# Fitting a helical minibinder to a MerR family regulator

The surface covered by this binder, on a MerR family transcriptional regulator, was mostly helical. Leucines, valines, a tyrosine and a tryptophan made it largely hydrophobic, with polar and acidic groups among them.

Target sequence: MRIGELAQASAVSRDTLRFYEQRGLIAAQRSANGYRDYPPEMVQLVLYIKTAQRLGFTLGEIGDSVAALWNAPDPDNAVAQLLRDKLQLIETRMRELDALRQELQLRLGQACPLNP

The binder was a 70-residue miniprotein with two helices.

Starting sequence: SKKAIKAAKKKFMKARKKIKKMMKKVAKKKKKGGGDEAEELEEKLFYLFHLAFAVALGYLFKKIVFLLQQ

Computed backbone of the complex, before any changes:
């Protein structure tokens, strides 16, 4: 399919697809007359990349995750470890945000001691 | 489902094995000094690698969904 058909089928812009291609996440095959031809599997690949980004994975993390899966002796264990690693990052970020929330609450309480 | 995850894993393992075989083939051709043939094979490998990338992501996300639903 052409890039316009892929964009419609995956519900992303042509510019998003060109960016994914530039990053090496999707690829076209060249047809006999030089046109880019995207196999149907690229629709599902784009939808997976989009879902991963909605879950908070960066494009770099998506690539690293696939590379880790590629080299793993046990792919099921590799997936579990990727999820554990991501969970640890989320928990760390939550602690940081909670600390910031507490600091802001303390400062706001200090800012208005004469105005109850 | 468990059946969809098994199918995706099998697809991924087949794709990984095929790509590893092709990588060895490219390395062998480079050693023989077959530059034009090695470049054609590398272009084919590049395309096949992205198809395998789709299969790998398919397996990854089917597994993730399964684990999150437990």
């Amino acid at each position: 399919m052409r890039i316009g058909e892929l964009a419609q089928a995956s519900a992303v812009s042509r510019d998003t697809l060109r960016f994914y291609e530039q990053r090496g996440l999707i690829a076209a095959q060249r047809s006999a007359n030089g046109y880019r031809d995207y196999p149907p599997e690229m629709v599902q690949l784009v939808l997976y990349i989009k879902t991963a980004q909605r879950l908070g994975f960066t494009l770099g993390e998506i690539g690293d995750s696939v590379a880790a899966l590629w080299n793993a002796p046990d792919p099921d264990n590799a997936v579990a470890q990727l999820l554990r690693d991501k969970l640890q990052l989320i928990e760390t970020r939550m602690r940081e945000l909670d600390a910031l929330r507490q600091e802001l609450q303390l400062r706001l309480g200090q800012a208005c001691p004469l105005n109850p | 489902s468990k059946k969809a995850i098994k199918a995706a894993k099998k697809k991924f393992m087949k794709a990984r094995k095929k790509i590893k075989k092709m990588m060895k083939k490219v390395a062998k051709k480079k050693k023989k000094g077959g530059g034009d043939e090695a470049e054609e094979l590398e272009e084919k490998l590049f395309y096949l690698f992205h198809l395998a990338f789709a299969v790998a992501l398919g397996y990854l996300f089917k597994k993730i969904v399964f684990l999150l639903q437990q």

All structures and changes in binding described here were computed, and none was measured. Each mutant was made from the current lead, the best design up to that point, and compared with it. Substitutions were always in the binder.

## Thr for Ile19, Gln for Gly58

Threonine in place of Ile19, together with glutamine in place of Gly58, was predicted to improve binding. On the first helix, threonine rested against the target's Trp70, as isoleucine had. On the second, glutamine lay against the target's Tyr48, which glycine had hardly reached. The binder's Ala52 also picked up Trp70.

Giving position 58 a side chain to cover the tyrosine ring may have helped, although neither substitution was tested alone. Both were carried forward.

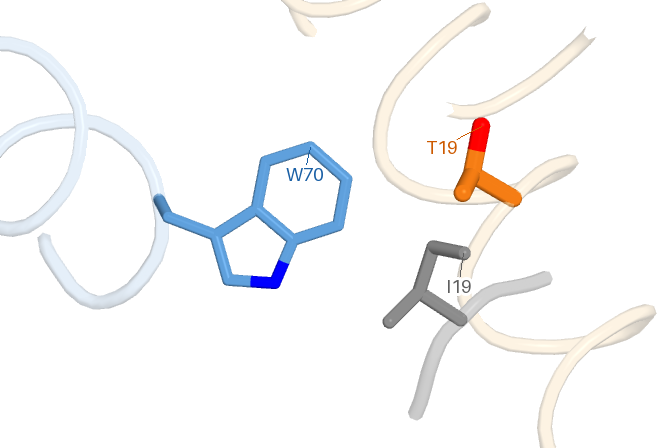
Threonine (orange) in place of Ile19 (gray), beside the target's Trp70 (blue). Throughout, dashed lines are the polar contacts of just the one model drawn; some don't hold up in repeat predictions, and the text doesn't count them.

## Arg for Tyr47, Met for Tyr59

With arginine in place of Tyr47 and methionine in place of Tyr59, predicted binding was weaker. Both sat on the second helix. Arginine replaced a hydrogen bond to the target's Glu41 with a salt bridge and touched its Gln29.

Tyr59 had nestled among the target's Leu69, Pro75 and Val79 while hydrogen bonding to the side chain and backbone of Asp76. Methionine kept only Pro75, a loss that may have outweighed the new charge pair. The current lead stayed.

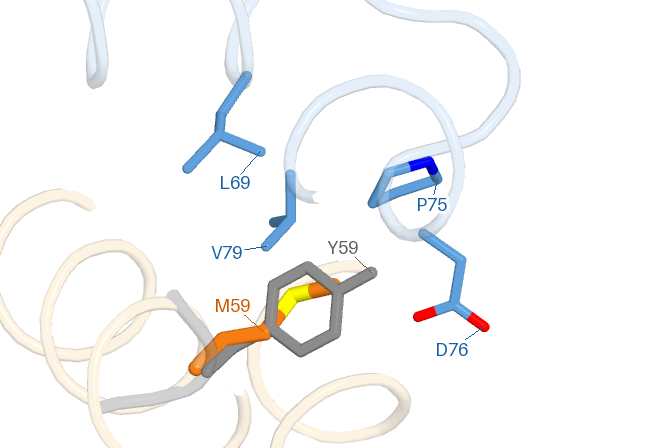
Methionine in place of Tyr59, with the target's Leu69, Pro75, Asp76 and Val79.

## Val for His50, Gln for Leu51, Glu for Val65

Valine in place of His50, glutamine in place of Leu51 and glutamate in place of Val65 left predicted binding about the same. His50 had touched the target's Ile26, Ala27, Met42 and Leu45, whereas the smaller valine reached only Met42. Glutamine hydrogen bonded to the target's Glu41, where leucine had lacked a steady partner. Position 65 made no lasting contact either way. Loss and gain may have cancelled, and none of the substitutions was kept.

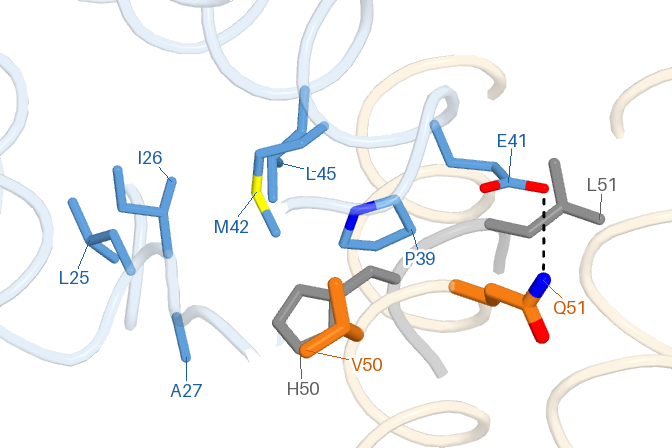
Valine in place of His50 and glutamine in place of Leu51, near the target's Ile26, Ala27, Glu41, Met42 and Leu45.

## Met for Tyr59

On its own, methionine in place of Tyr59 was predicted to impair binding. Methionine lacks the ring and hydroxyl with which tyrosine had engaged the target around Pro75 and Asp76, and this version of the binder may have depended on them. The mutant could not be placed reliably on the target, so its contacts were unknown. It was dropped.

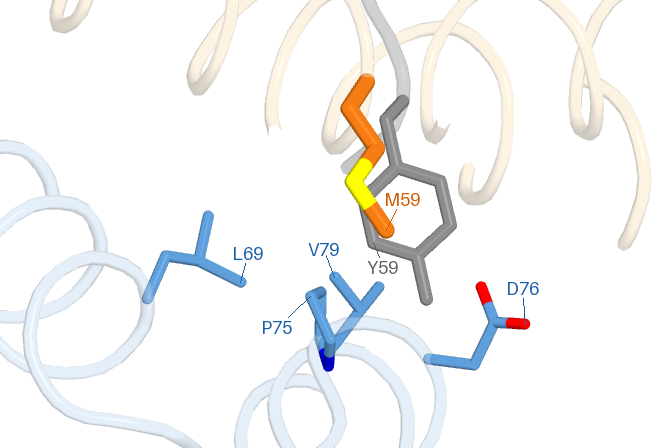
Methionine in place of Tyr59, shown with the target's Leu69, Pro75, Asp76 and Val79.

## Arg for Lys20, Ala for Phe53

A mutant with arginine in place of Lys20 and alanine in place of Phe53 ranked about level with the current lead. Arginine, long and positive like lysine, still lay against the target's Trp70 and hydrogen bonded to its backbone. Alanine gave up the target's Leu25 and only grazed Leu45 and Val66, while the binder's Ala52 lost Trp70. The large ring thus seemed less important than its contacts suggested. Neither substitution was adopted.

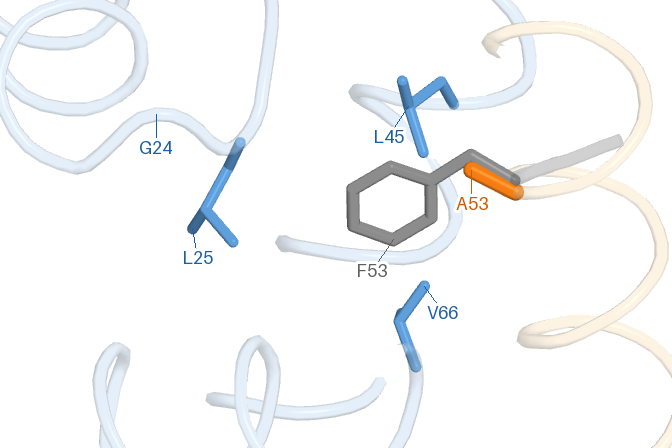
Alanine in place of Phe53, with the target's Leu25, Leu45 and Val66.

## Lys for Glu43, Val for His50

The modelled interface deteriorated with lysine in place of Glu43 and valine in place of His50. Glu43 had only brushed the target's Gln29, while His50 had linked its Ile26 and Ala27 with Met42 and Leu45. No dependable arrangement emerged for the mutant, so contacts could not explain the result. The current lead was retained.

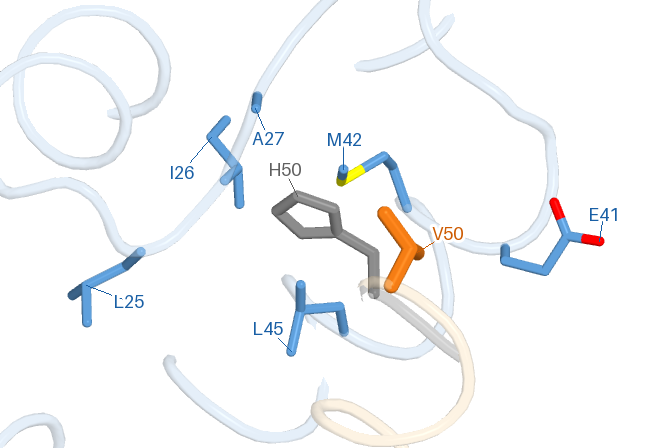
Valine in place of His50, near the target's Ile26, Ala27, Met42 and Leu45.

## Trp for Thr19

Tryptophan in place of Thr19 was predicted to make the design bind more weakly. The new ring still met the target's Trp70, but the binder's neighbouring Lys20 lost both its packing and its backbone hydrogen bond there. The binder's His50 also lost the target's Met42. The bulky indole may have crowded a spot where threonine fitted comfortably, and threonine stayed.

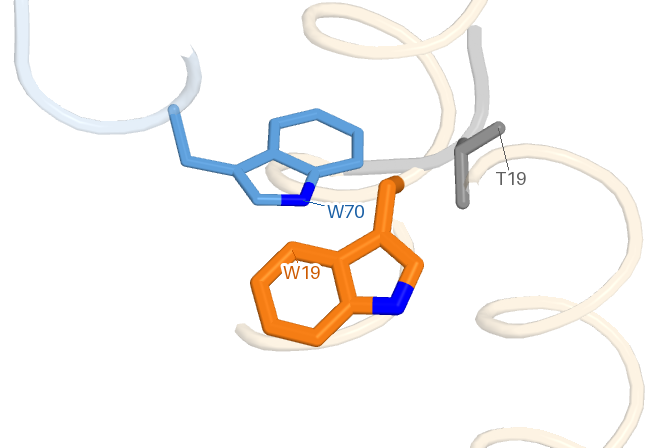
Tryptophan in place of Thr19, beside the target's Trp70.

## Lys for Glu43, Arg for Tyr47, Thr for Ile64

Predicted binding was stronger with lysine in place of Glu43, arginine in place of Tyr47 and threonine in place of Ile64. Position 43 went from a faint touch to a backbone hydrogen bond with the target's Gln29. Arginine leaned on the target's Pro39 and formed a salt bridge with Glu41, where tyrosine had offered a hydrogen bond. Threonine kept the target's Leu83 but lost Phe57.

Elsewhere, the binder's Phe46, Ala54 and Leu57 gained the target's Met42, Tyr48 and Ile49, respectively, while His50 let go of the target's Ile26 and Ala27. Positive charge near Glu41 plausibly helped, but the credit belonged to the set, which became the current lead.

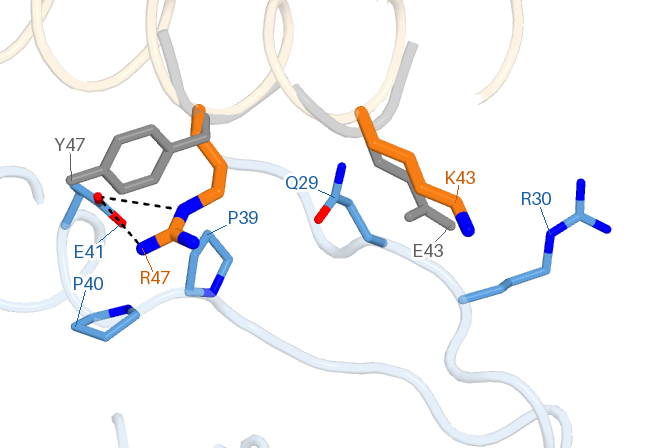
Arginine in place of Tyr47 and lysine in place of Glu43, with the target's Gln29, Pro39 and Glu41.

## His for Lys9, Phe for Arg16, Arg for Leu51

Histidine in place of Lys9, phenylalanine in place of Arg16 and arginine in place of Leu51 were predicted to impair binding severely. Lys9 had formed a salt bridge with the target's Asp76, and Arg16 had hydrogen bonded to the target's backbone at Leu69, Trp70 and Ala72. Leu51 had scarcely met the target.

The mutant had no trustworthy placement and was discarded. Phenylalanine cannot donate side-chain hydrogen bonds and histidine is mostly uncharged, so the first helix probably lost polar anchors.

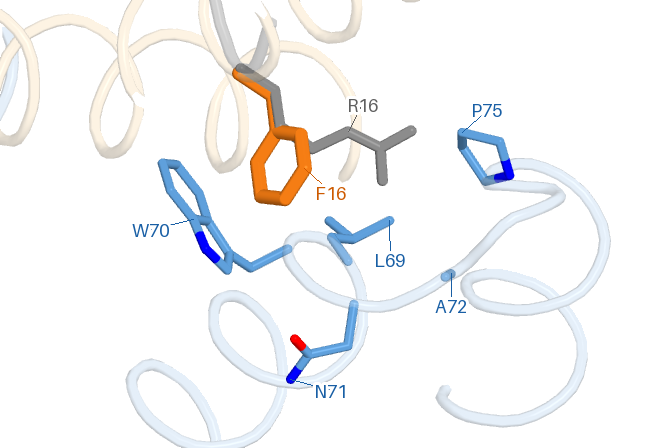
Phenylalanine in place of Arg16, laid onto the earlier design's pose near the target's Leu69, Trp70 and Ala72.

## Leu for Phe61

With leucine in place of Phe61, the design was predicted to bind far more tightly. From the second helix, leucine kept the target's Tyr48, Thr51 and Ala52 but no longer reached Leu55, and the binder's Leu57 lost the target's Val66. These losses did not explain so large a gain. Perhaps the smaller hydrophobic side chain fitted against the target helix with less strain. This mutant became the current lead.

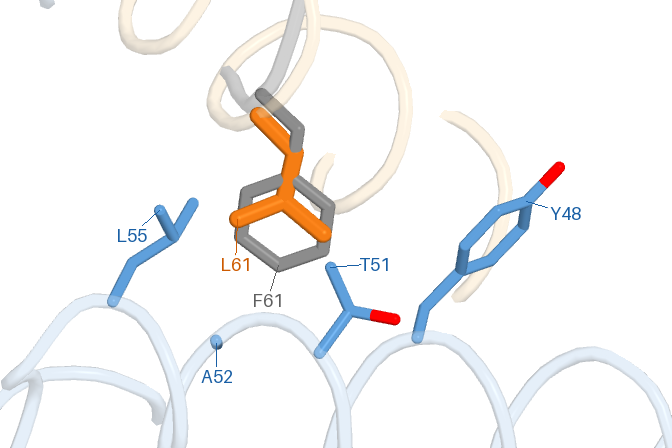
Leucine in place of Phe61, with the target's Tyr48, Thr51, Ala52 and Leu55.

## Glu for Arg16, Leu for Val65

The mutant carrying glutamate in place of Arg16 and leucine in place of Val65 ranked far lower. Its position on the target was uncertain. Val65 had only skimmed the target's Leu55, making position 16 the likelier cause: arginine had donated hydrogen bonds to the target's backbone carbonyls, which a negative glutamate would tend to repel. Both substitutions were rejected.

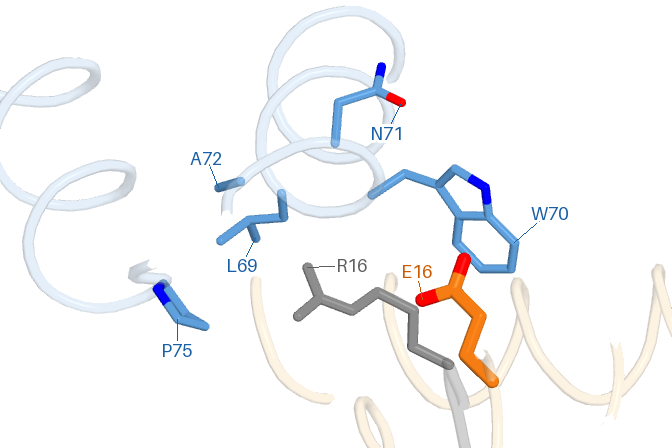
Glutamate in place of Arg16, laid onto the earlier design's pose beside the target's Leu69, Trp70 and Ala72.

## Phe for Lys20, Ser for Phe46

Phenylalanine in place of Lys20 and serine in place of Phe46 made predicted binding much weaker. Position 20 still touched the target's Trp70 but lost the hydrogen bond to its backbone. Phe46 had spread across the target's Ala27, Ala28, Gln29, Pro39 and Met42, whereas serine just grazed Ala27.

Other contacts shifted in both directions. The uncovered patch and the missing hydrogen bond could each have contributed, and the current lead stood.

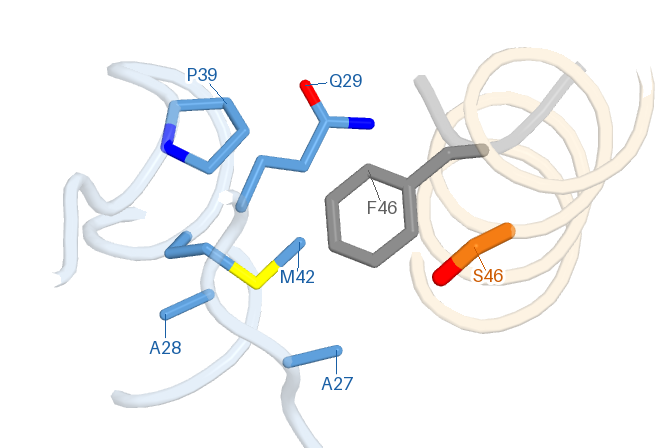
Serine in place of Phe46, with the target's Ala27, Ala28, Gln29, Pro39 and Met42.

## Val for His50, Ala for Phe53

The modelled interface improved with valine in place of His50 and alanine in place of Phe53. Histidine had by now touched only the target's Met42, and valine added Glu41 and Leu45. Alanine kept the target's Leu45 while giving up Leu25 and Val66. The binder's Phe49, Ala56 and Leu57 gained the target's Trp70, Leu69 and Val66, respectively, although the binder's Phe46 lost Ala28 and its Ala52 lost Trp70.

Neither substitution had brought a gain in its earlier combinations. Shrinking both side chains, about a turn apart, may have let the second helix settle better, or intervening changes may have mattered. Both were kept.

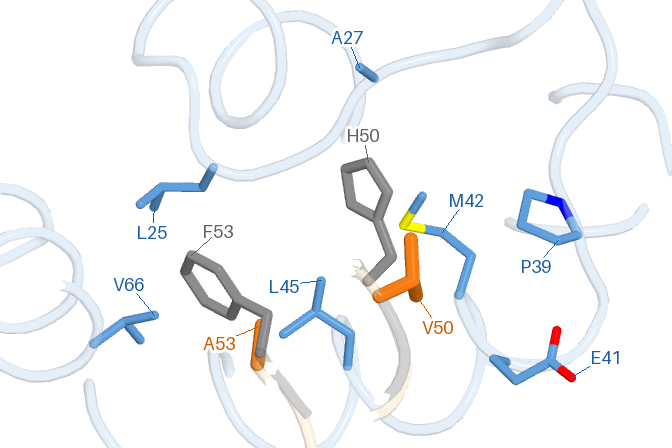
Valine in place of His50 and alanine in place of Phe53, near the target's Leu25, Glu41, Met42, Leu45 and Val66.

## Glu for Lys21, Gln for Leu51

Predicted binding hardly changed with glutamate in place of Lys21 and glutamine in place of Leu51. Position 21 had no consistent target partner with either charge, and glutamine, like leucine, only brushed the target's Glu41. Neither was carried forward.

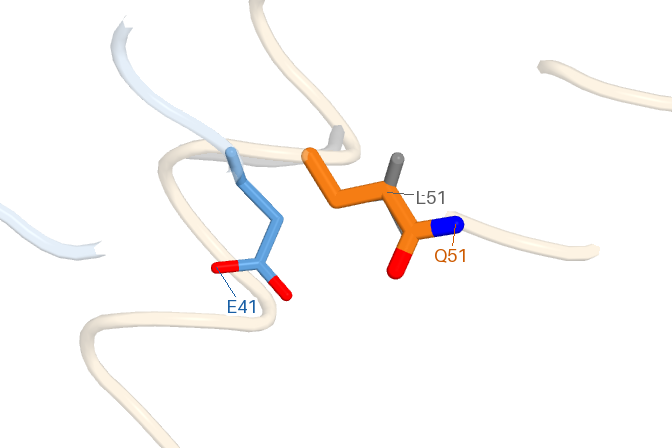
Glutamine in place of Leu51, beside the target's Glu41.

## Arg for Lys20, Met for Tyr59

Arginine in place of Lys20 and methionine in place of Tyr59 left the ranking essentially unchanged. Arginine preserved lysine's hold on the target's Trp70. Methionine lost the target's Leu69 and the hydrogen bonds to Asp76, but lay against Pro75, Asp76 and Val79. The binder's Leu60 and Lys63 gained the target's Leu83, perhaps offsetting losses that included Lys63's salt bridge to Asp76. The current lead remained.

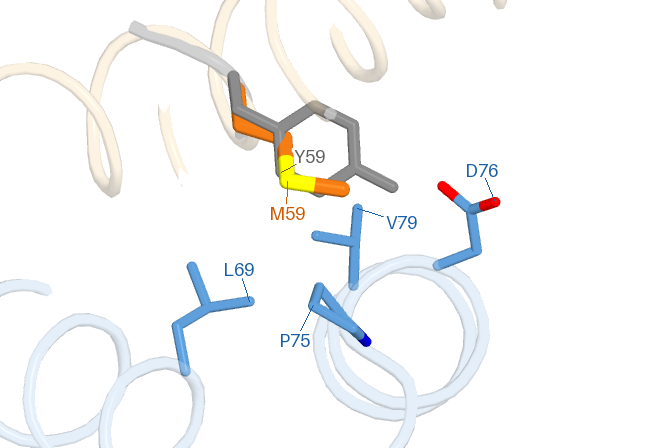
Methionine in place of Tyr59, among the target's Leu69, Pro75, Asp76 and Val79.

## Gln for Leu51

Alone, glutamine in place of Leu51 made no appreciable difference to predicted binding. Both side chains made only glancing contact with the target's Glu41, suggesting a rim position that tolerated either. Leucine stayed.

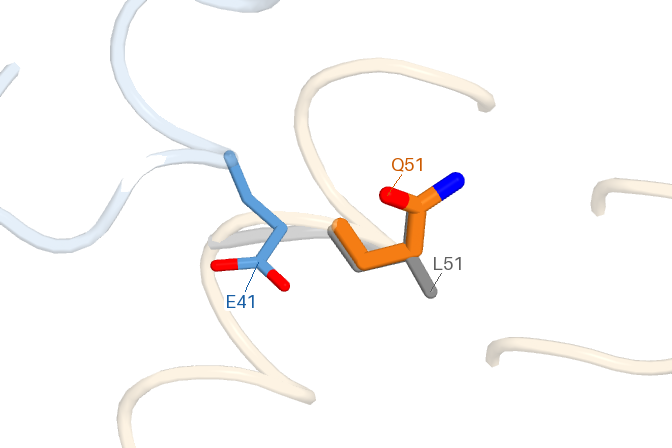
Glutamine in place of Leu51, with the target's Glu41.

## Met for Tyr59

With only methionine in place of Tyr59, the mutant ranked about the same as the current lead. Methionine again touched the target's Pro75, Asp76 and Val79 without tyrosine's hydrogen bonds. The binder's Leu60 moved from the target's Val79 to Leu83, Lys63 lost its salt bridge, and Thr64 lost the target's Phe57.

This substitution had been predicted to impair an earlier lead, so the remodelled interface may have depended less on tyrosine. Methionine was not adopted.

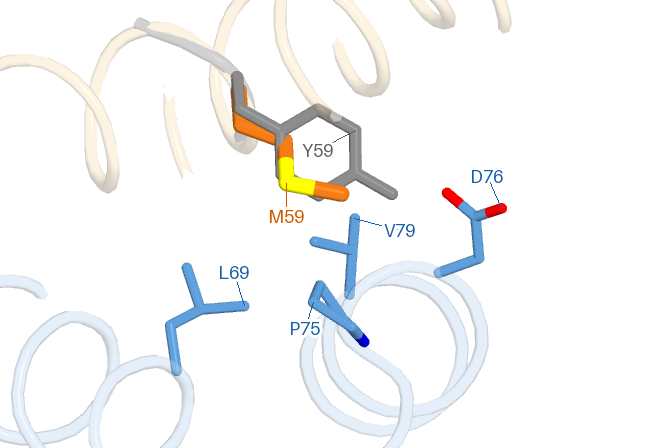
Methionine in place of Tyr59, next to the target's Leu69, Pro75, Asp76 and Val79.

## The final design

The best design was the lead that emerged when Val50 and Ala53 were introduced together. It also carried Thr19, Lys43, Arg47, Gln58, Leu61 and Thr64. It ranked far higher than the start, and its interface was predicted with confidence.

Final sequence: SKKAIKAAKKKFMKARKKTKKMMKKVAKKKKKGGGDEAEELEKKLFRLFVLAAAVALQYLLKKTVFLLQQ

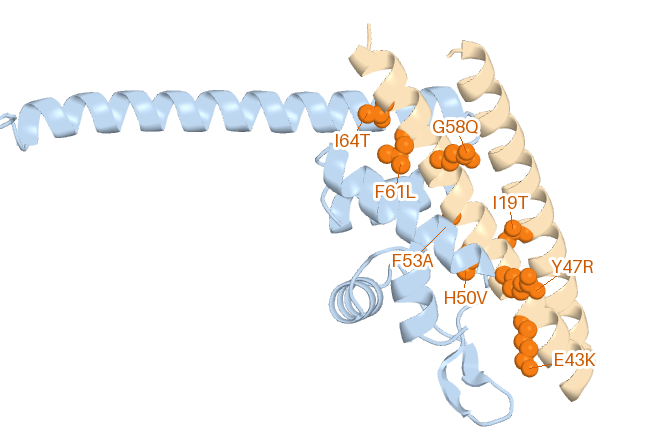
The final complex, with the target pale blue, the binder pale orange and side chains that differ from the start as orange spheres.

## What this target wants from a binder

On the binder's first helix, the predictions favored long, positive hydrogen bond donors: Arg16 and lysine or arginine at 20 for the target's backbone around Trp70, and Lys9 for its Asp76. On the second, they favored aromatic Phe46 over the target's Pro39 and Met42, and Arg47 beside its Glu41. These preferences were inferred from combined substitutions.

The clearest single preference was leucine over phenylalanine at binder position 61, against the target's Tyr48, Thr51 and Ala52. The favored design also paired small hydrophobic residues at 50 and 53, filled the hydrophobic centre with Leu57 and Leu60, and laid Gln58 on the target's Tyr48. Tyrosine was the safer choice at 59, with methionine tolerated only in the later design, while 51 accepted leucine or glutamine.

The predictions argued against tryptophan at 19, and against combinations that removed Arg16 or stripped away both the donor at 20 and the ring at 46.